Interviewer: What is the target?

Designer: YxjI from Ligilactobacillus, possibly just one domain of it.

Interviewer: The target sequence is: MRQLYARRRQFSLQGTTVVKDSNNNVIYTLMGAWGSRQGVLSLYHIDGRLAAEIKQRSLGVFPKFELYQGNRQIGSLRRHYGVGRDMIFVKQLNWLVIGNLMTFNYRVFHGRELIMQIAEVTGTSGTDLEFTITHEEDEPFCLCIAAILDYWAHSGKRQTKSIKSHHWRASFN

The starting binder, a nanobody numbered sequentially along its chain, is: QVQLQESGGGLVQAGGSLRLSCAASGSVSSNNFMTWYRQAPGKQREWVATMTDSGIKYYASSVEGRFTLSRDNAKNTVYLQMNSLKPEDTAVYYCNLDDDDDEYWGQGTQVTVSS

Here is the predicted structure of the unmutated complex.
């Protein structure tokens, strides 16, 4: 178990974002851009080895995303409408993500085991994201999931301002 | 196309039990998640429990230990066994099926727990 950190303002945005440990050592680099059907975000170890990738597969406010290790898909995520709390399943991994887009506080489970907790914390130069990850082998997938959640959090705020409610479709059949 | 039909709701005294069923008809993808939600009057819809395509079961903390999911693959049916029911469990219970591309909802079944 260890804690990893990224700057809140730069996480999952276009360009390059670094992920550091508690000693300020860079552990991963997140590169690329998304917001299109061909969007790809790639996570690298500091030595340049590809750790994982995220591919965007649909457009809209809450796009569908797929997780890759090399050329092998290892999971996919889609946010559901009409849930009183954010609840997302990472298919194939069978992980459950529970949290709140507005506070950006999430926990990831596999069965009863906590895999990751995400929270905003106060850093020296602004707001940081803190990732508490139980197993180091899961870090690449955890960070990719966090990037997807961050993208949805930004899109959700824009959707809320533009549209008063999206519950119409869920409540009438 | 998939259709979902909930059943098994009703009126029960506190401490009692009910078993809800969610039967799916049509072409159901093997990569589906079956979820129970509930909604009480004047409240937002609340997640209750989820069965993954591999059979892992997740429960909301408010129901863990009292509610149990099971599945009958031959009937394409997921069950929610609700034991030790409380007045706070009173709600309309909805079944949801989520596959790779589509999301399906049942029409709901009323559960009323009297004190």
């Amino acid at each position: 178990m260890r804690q990893l950190y990224a700057r809140r303002r730069q996480f999952s945005l276009q360009g390059t974002t670094v992920v550091k440990d508690s000693n300020n050592n860079v552990i991963y680099t997140l590169m690329g851009a998304w917001g299109s059907r061909q969007g790809v975000l790639s996570l690298y170890h500091i030595d340049g080895r590809l750790a994982a990738e995220i591919k965007q597969r649909s457009l809209g406010v809450f796009p569908k995303f797929e997780l890759y290790q090399g050329n092998r898909q290892i999971g996919s995520l889609r946010r559901h409408y009409g849930v009183g709390r954010d609840m997302i399943f990472v298919k194939q991994l069978n992980w459950l993500v529970i949290g709140n887009l507005m506070t950006f506080n999430y926990r990831v489970f596999h069965g009863r085991e906590l895999i990751m907790q995400i929270a905003e914390v106060t850093g020296t130069s602004g707001t940081d994201l803190e990732f508490t990850i139980t197993h180091e082998e899961d870090e690449p997938f955890c960070l990719c999931i966090a990037a997807i959640l961050d993208y949805w959090a930004h899109s959700g705020k824009r959707q809320t301002k533009s549209i008063k409610s999206h519950h119409w479709r869920a409540s009438f059949n | 196309q998939v259709q979902l039909q909930e059943s098994g709701g009703g009126l029960v005294q506190a401490g009692g039990s009910l078993r809800l069923s969610c039967a799916a008809s049509g072409s159901v993808s093997s990569n589906n998640f079956m979820t129970w939600y509930r909604q009480a009057p004047g409240k937002q819809r609340e997640w209750v429990a989820t069965m993954t395509d591999s059979g892992i079961k997740y429960y909301a903390s408010s129901v863990e230990g009292r509610f149990t999911l099971s599945r009958d693959n031959a009937k394409n049916t997921v069950y929610l066994q609700m034991n030790s029911l409380k007045p706070e469990d009173t709600a309309v219970y909805y079944c949801n099926l989520d596959d790779d591309d589509d999301e399906y909802w049942g029409q709901g079944t009323q559960v009323t727990v009297s004190s």

Which site are we discussing?

Designer: A patch of strands and loops, mostly between target residues 78 and 111, mixing basic, polar and hydrophobic side chains. All structures and binding changes here are computed, not measured.

Interviewer: The start, our first baseline, has no reliable pose to read contacts from. Does binding get worse or better with S54D and Y58L in CDR2 plus D98P in CDR3?

Designer: Worse, most likely. The pose stays uncertain, so contacts can't explain why. The baseline stands.

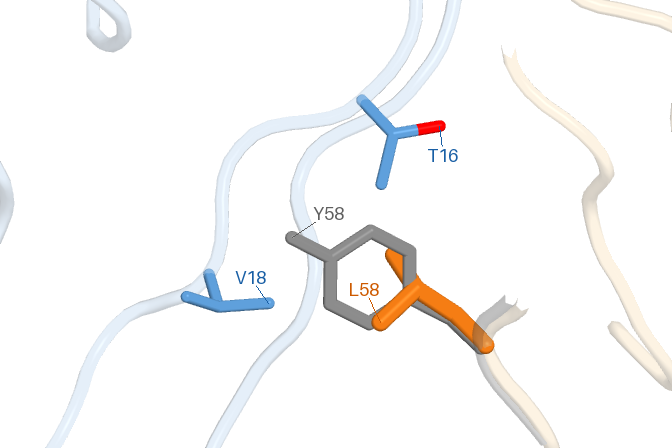
Y58L near target T16 and V18, with the old binder superimposed on the new pose; old side chains are gray, new ones orange and target residues blue. Dashes in these pictures mark polar contacts in a single prediction; a bond that most other predictions lack is treated as absent in the text.

Interviewer: Does T52F, at another CDR2 position without dependable contacts, leave binding unchanged?

Designer: No, predicted binding goes up sharply. A credible pose appears, with F52 against target F89 and N94. The ring probably offers a broad packing surface that threonine lacks. This becomes the baseline.

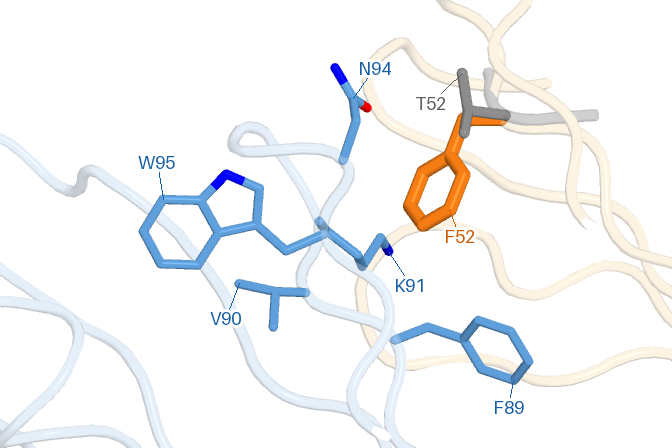
T52F with target F89, K91 and N94.

Interviewer: Besides that F52 packing, binder S54 hydrogen-bonds to target N94. Binder Y58 bonds to the backbone of target N94, F109 and G111 and lies against L96 and G111. Is binding lost with F52T, S54T and Y58F?

Designer: Yes, predicted binding declines. T54 keeps its bond, but T52 loses target F89, and F58 still packs but has no hydroxyl for the backbone bonds. Either loss could matter. We keep the baseline.

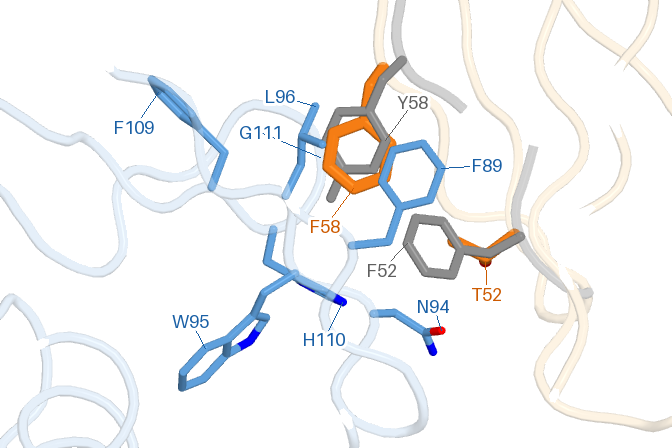
Y58F and F52T with target F89, N94, L96, F109 and G111.

Interviewer: In CDR1, F33 rests on target R78, H80, F89 and K91, while CDR3's D102 grazes R78. Is binding worse or better with F33I, F52L and D102R?

Designer: Much worse, most likely, and no reliable pose survives. Removing both rings may weaken packing around target F89, and arginine may repel R78, but those effects can't be separated.

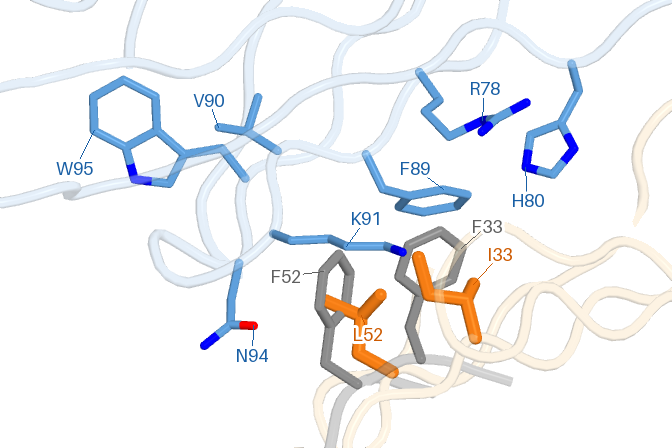
F33I and F52L with target R78, H80, F89, K91 and N94.

Interviewer: Binder T50, in CDR2, touches target F89. Binder D98 packs against target R78, forms salt bridges with R78 and K91, and hydrogen-bonds to H80. Do F33L, T50G and D98L leave binding unchanged?

Designer: No, predicted binding falls steeply and the pose becomes uncertain. Leucine can't replace aspartate's charge pairing, and glycine has no side chain to pack, though no single replacement can be blamed.

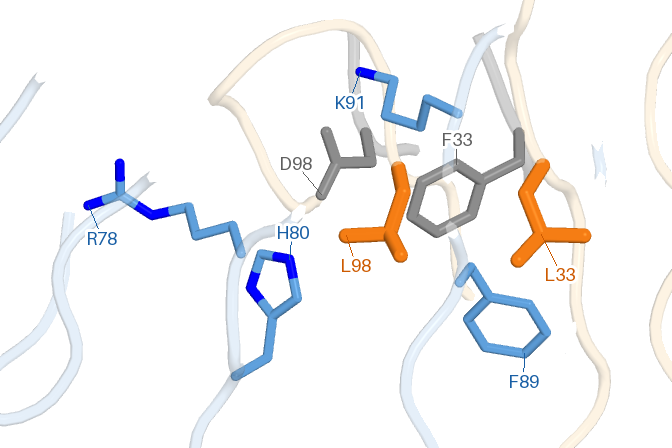
D98L and F33L with target R78, H80, F89 and K91.

Interviewer: CDR3's D100 makes a backbone hydrogen bond with target R78. Is binding lost with D100T?

Designer: No, it's predicted to be preserved. T100 has backbone bonds with target R78 and K91, which suggests the charge is dispensable in this baseline. With no clear gain, D100 stays.

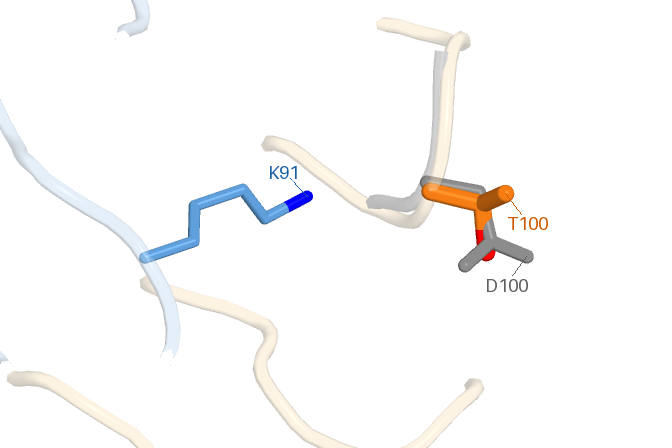
D100T with target K91.

Interviewer: Back to F33, which rests on target R78, H80, F89 and K91. CDR2's I56 touches target H110, and CDR3's E103 skims H80 and Y81. Is binding worse or better with F33M, I56F and E103N?

Designer: Much better, most likely. M33 keeps target F89 and K91, F56 spreads across N94, H110 and G111, and N103 settles against R78 and H80. Binder F52 also reaches target K91, and framework E64 pairs with target R112. Broader packing may explain the gain, and all three replacements enter the baseline together.

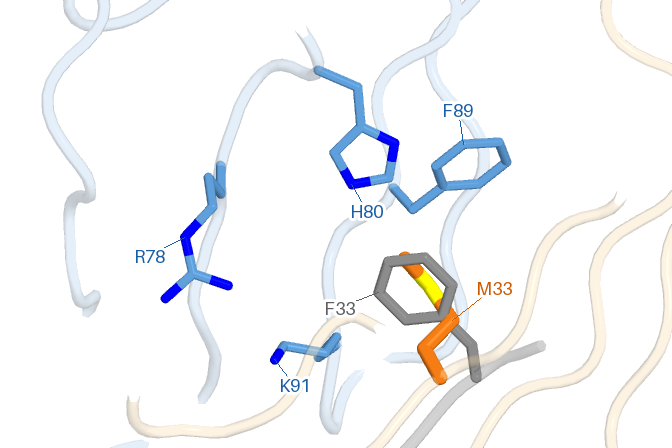
F33M with target R78, H80, F89 and K91.

Interviewer: With N103 against target R78 and H80, does N103L leave binding unchanged?

Designer: Yes, essentially unchanged in the prediction. Leucine touches the same residues, so the amide seems unnecessary. We retain N103.

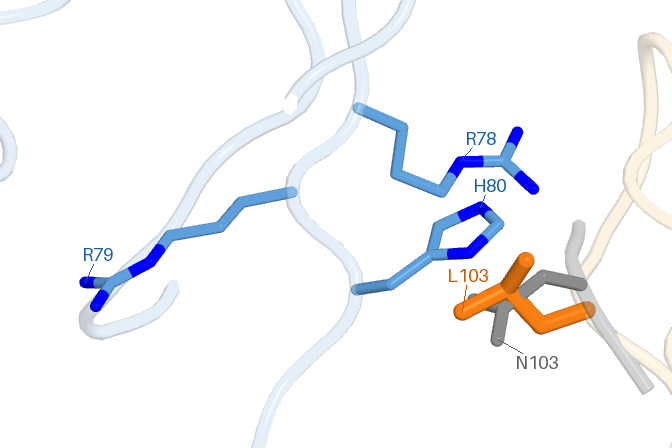
N103L with target R78, R79 and H80.

Interviewer: CDR1's N31 touches target Q92 and makes a backbone bond with K91. Its neighbor S29 and CDR2's K57 have no lasting target contact. Is binding lost with S29T, N31G and K57L?

Designer: No, the prediction is a gain. None of the new residues holds a steady contact, so the cause is unclear. Elsewhere, binder D100 gains a salt bridge with target K91, framework W47 shifts from target F89 to L96, and binder N103 leaves target R78. This is the new baseline.

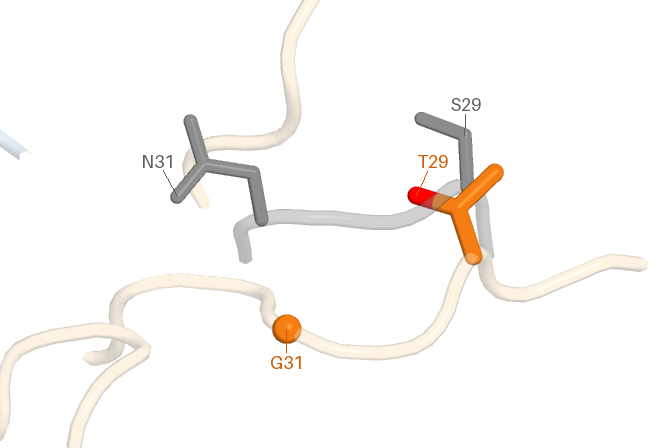
N31G and S29T, with the old binder superimposed on the new pose and no target residue close enough to draw.

Interviewer: Binder T50 touches target F89. Binder D99 and D100 make backbone bonds with target R78, and D100 also has one with K64, plus its K91 salt bridge. Is binding worse or better with T50I, D99Y and D100E?

Designer: Much worse, most likely. I50 meets target M87 and L96 instead, Y99 only brushes K91, and E100 keeps just the R78 bond. Binder M33 and F52 also lose target K91. The replacements may jointly disturb the fit around that lysine.

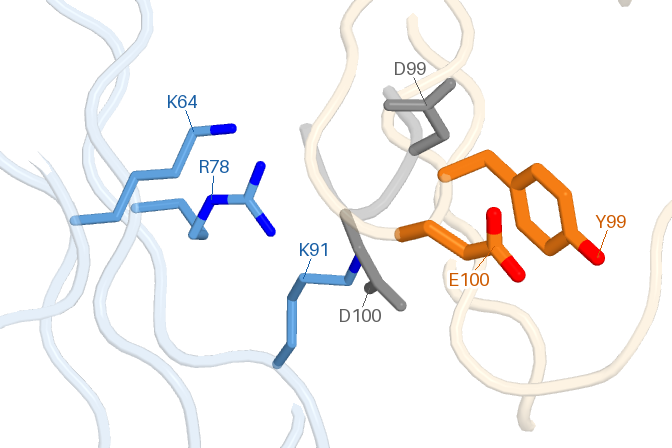
D100E and D99Y with target K64, R78 and K91.

Interviewer: Does T50F alone, at that contact with target F89, leave binding unchanged?

Designer: No, predicted binding drops sharply. F50 touches target F89 and L96, but framework Q44 and R45 lose the target loop at V83 and G84, including a backbone-to-backbone bond. The larger ring may push the binder out of position, so extra local packing can come at a cost.

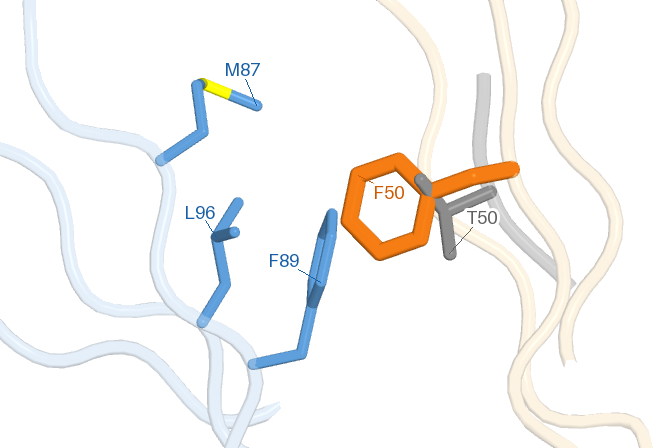
T50F with target M87, F89 and L96.

Interviewer: Binder T50 still meets target F89, and D102 grazes target R78. Binder D98 keeps its R78, H80 and K91 contacts, now including a backbone bond with K91. Is binding lost with T50V, D98Y and D102R?

Designer: Yes, predicted binding declines heavily, leaving no dependable pose. Removing acids and adding arginine beside a basic patch is a plausible cause. Valine's own effect is unknown.

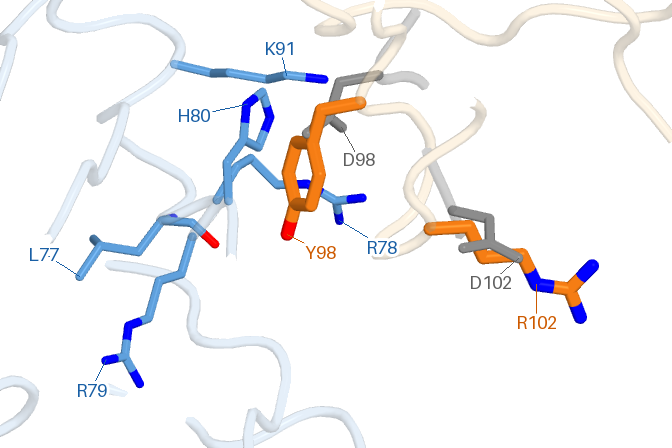
D98Y and D102R superimposed on the earlier pose, with target R78, H80 and K91.

Interviewer: Binder F52 covers target F89, K91 and N94, Y58 bonds to the target backbone, and CDR3's D101 skims target K64 and R78. Is binding worse or better with F52M, Y58F and D101M?

Designer: Much worse, most likely. M52 loses target N94, F58 packs on target F89 and N94 through L96 without the hydrogen bonds, and M101 has no stable contact. The framework also releases target V83 and G84. The missing hydroxyl is again a suspect, though never tested alone.

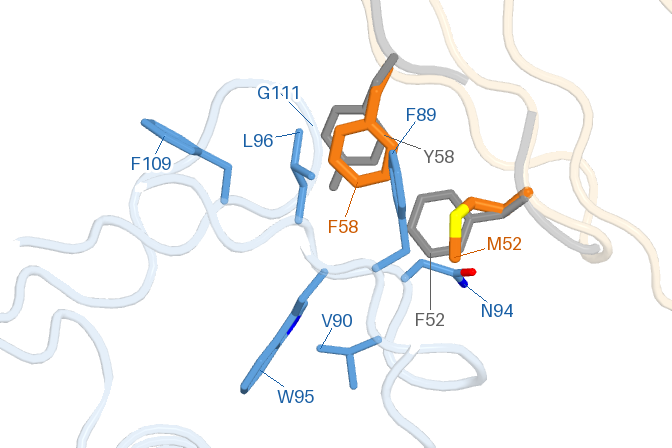
Y58F and F52M with target F89, N94, W95, L96 and G111.

Interviewer: Does D98Y alone, replacing the acid that engages target R78, H80 and K91, leave binding unchanged?

Designer: No, predicted binding plunges, and the pose is no longer trustworthy. This replacement is enough by itself, perhaps through lost charge, added bulk or both.

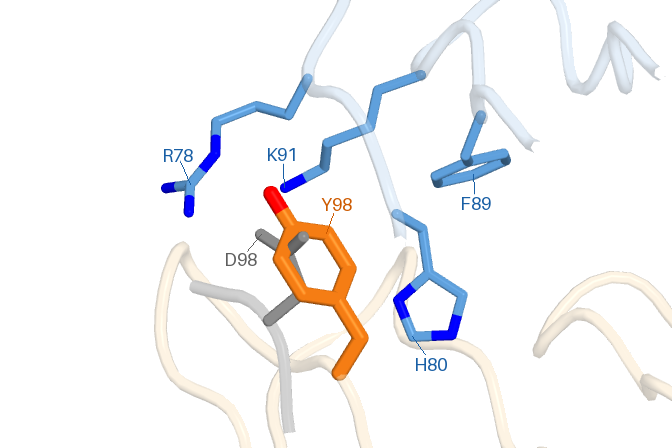
D98Y with target R78, H80, F89 and K91.

Interviewer: Binder S54 bonds to target N94, D98 bridges R78 and K91, and D101 skims K64 and R78. Is binding lost with S54Y, D98T and D101N?

Designer: Yes, a large decline is predicted, with no settled pose. Even a small residue at binder position 98 forfeits the salt bridges, although the other replacements may contribute.

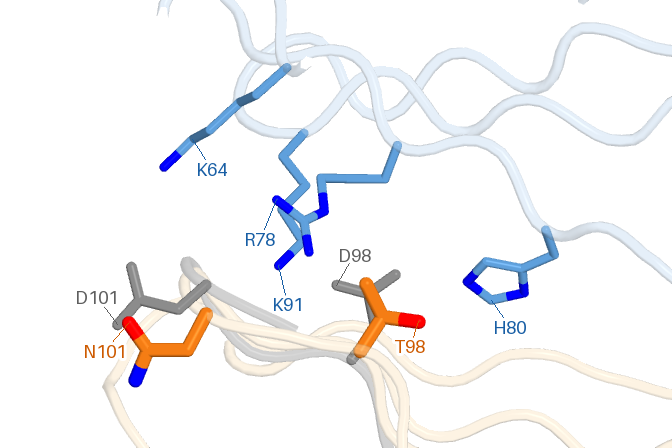
D98T and D101N superimposed on the earlier pose, with target K64, R78, H80 and K91.

Interviewer: Is binding worse or better with D98N, at that same contact with target R78, H80 and K91?

Designer: Much worse, most likely. N98 only brushes target H80 and K91, and the framework slips off V83 and G84. New salt bridges from binder D100 to target K64 and binder D101 to target R78 don't compensate. Asparagine is nearly aspartate's size, so the charge at this exact position appears crucial.

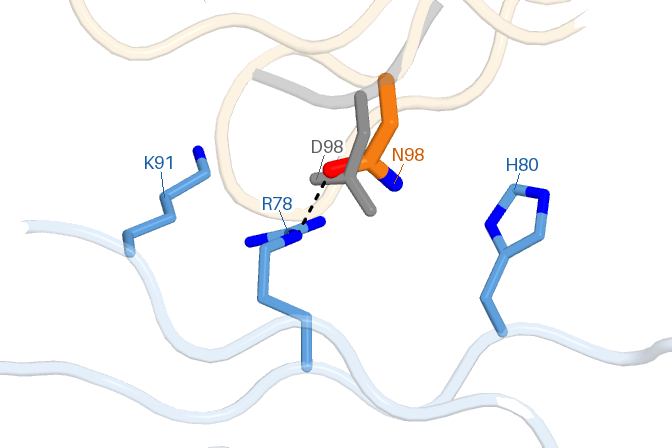
D98N with target R78, H80 and K91.

Interviewer: Which design comes out best?

Designer: The baseline carrying S29T, N31G, F33M, T52F, I56F, K57L and E103N. It has a confident modelled interface and is predicted to bind far better than the start.

Its sequence is: QVQLQESGGGLVQAGGSLRLSCAASGSVTSGNMMTWYRQAPGKQREWVATMFDSGFLYYASSVEGRFTLSRDNAKNTVYLQMNSLKPEDTAVYYCNLDDDDDNYWGQGTQVTVSS

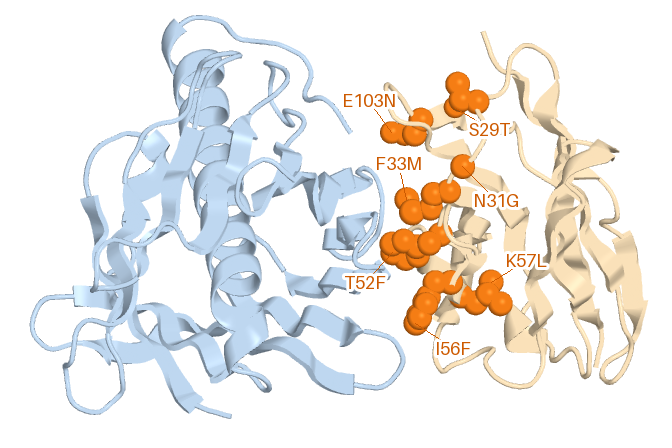
The whole final complex, target pale blue and binder pale orange, with side chains that differ from the start as orange spheres.

Interviewer: What does this target want from a binder?

Designer: The predictions favor aspartate at binder position 98, facing target R78, H80 and K91, and phenylalanine at 52, against target F89, K91 and N94. Binder M33 and a compact T50 complete the packing on F89. Around target N94 and G111, they favor binder F56 for packing and the S54 and Y58 hydroxyls for hydrogen bonding, though none of these is tested alone. In the framework, Y37, Q44 and R45 hold the target's H80 to G84 stretch, while W47 covers M87 and L96.

Binder position 103 tolerates leucine, and 100 tolerates threonine in an earlier baseline. The predictions argue against neutralizing D98, putting a bulky ring at 50, or gaining local contacts while the framework loses its hold on target V83 and G84.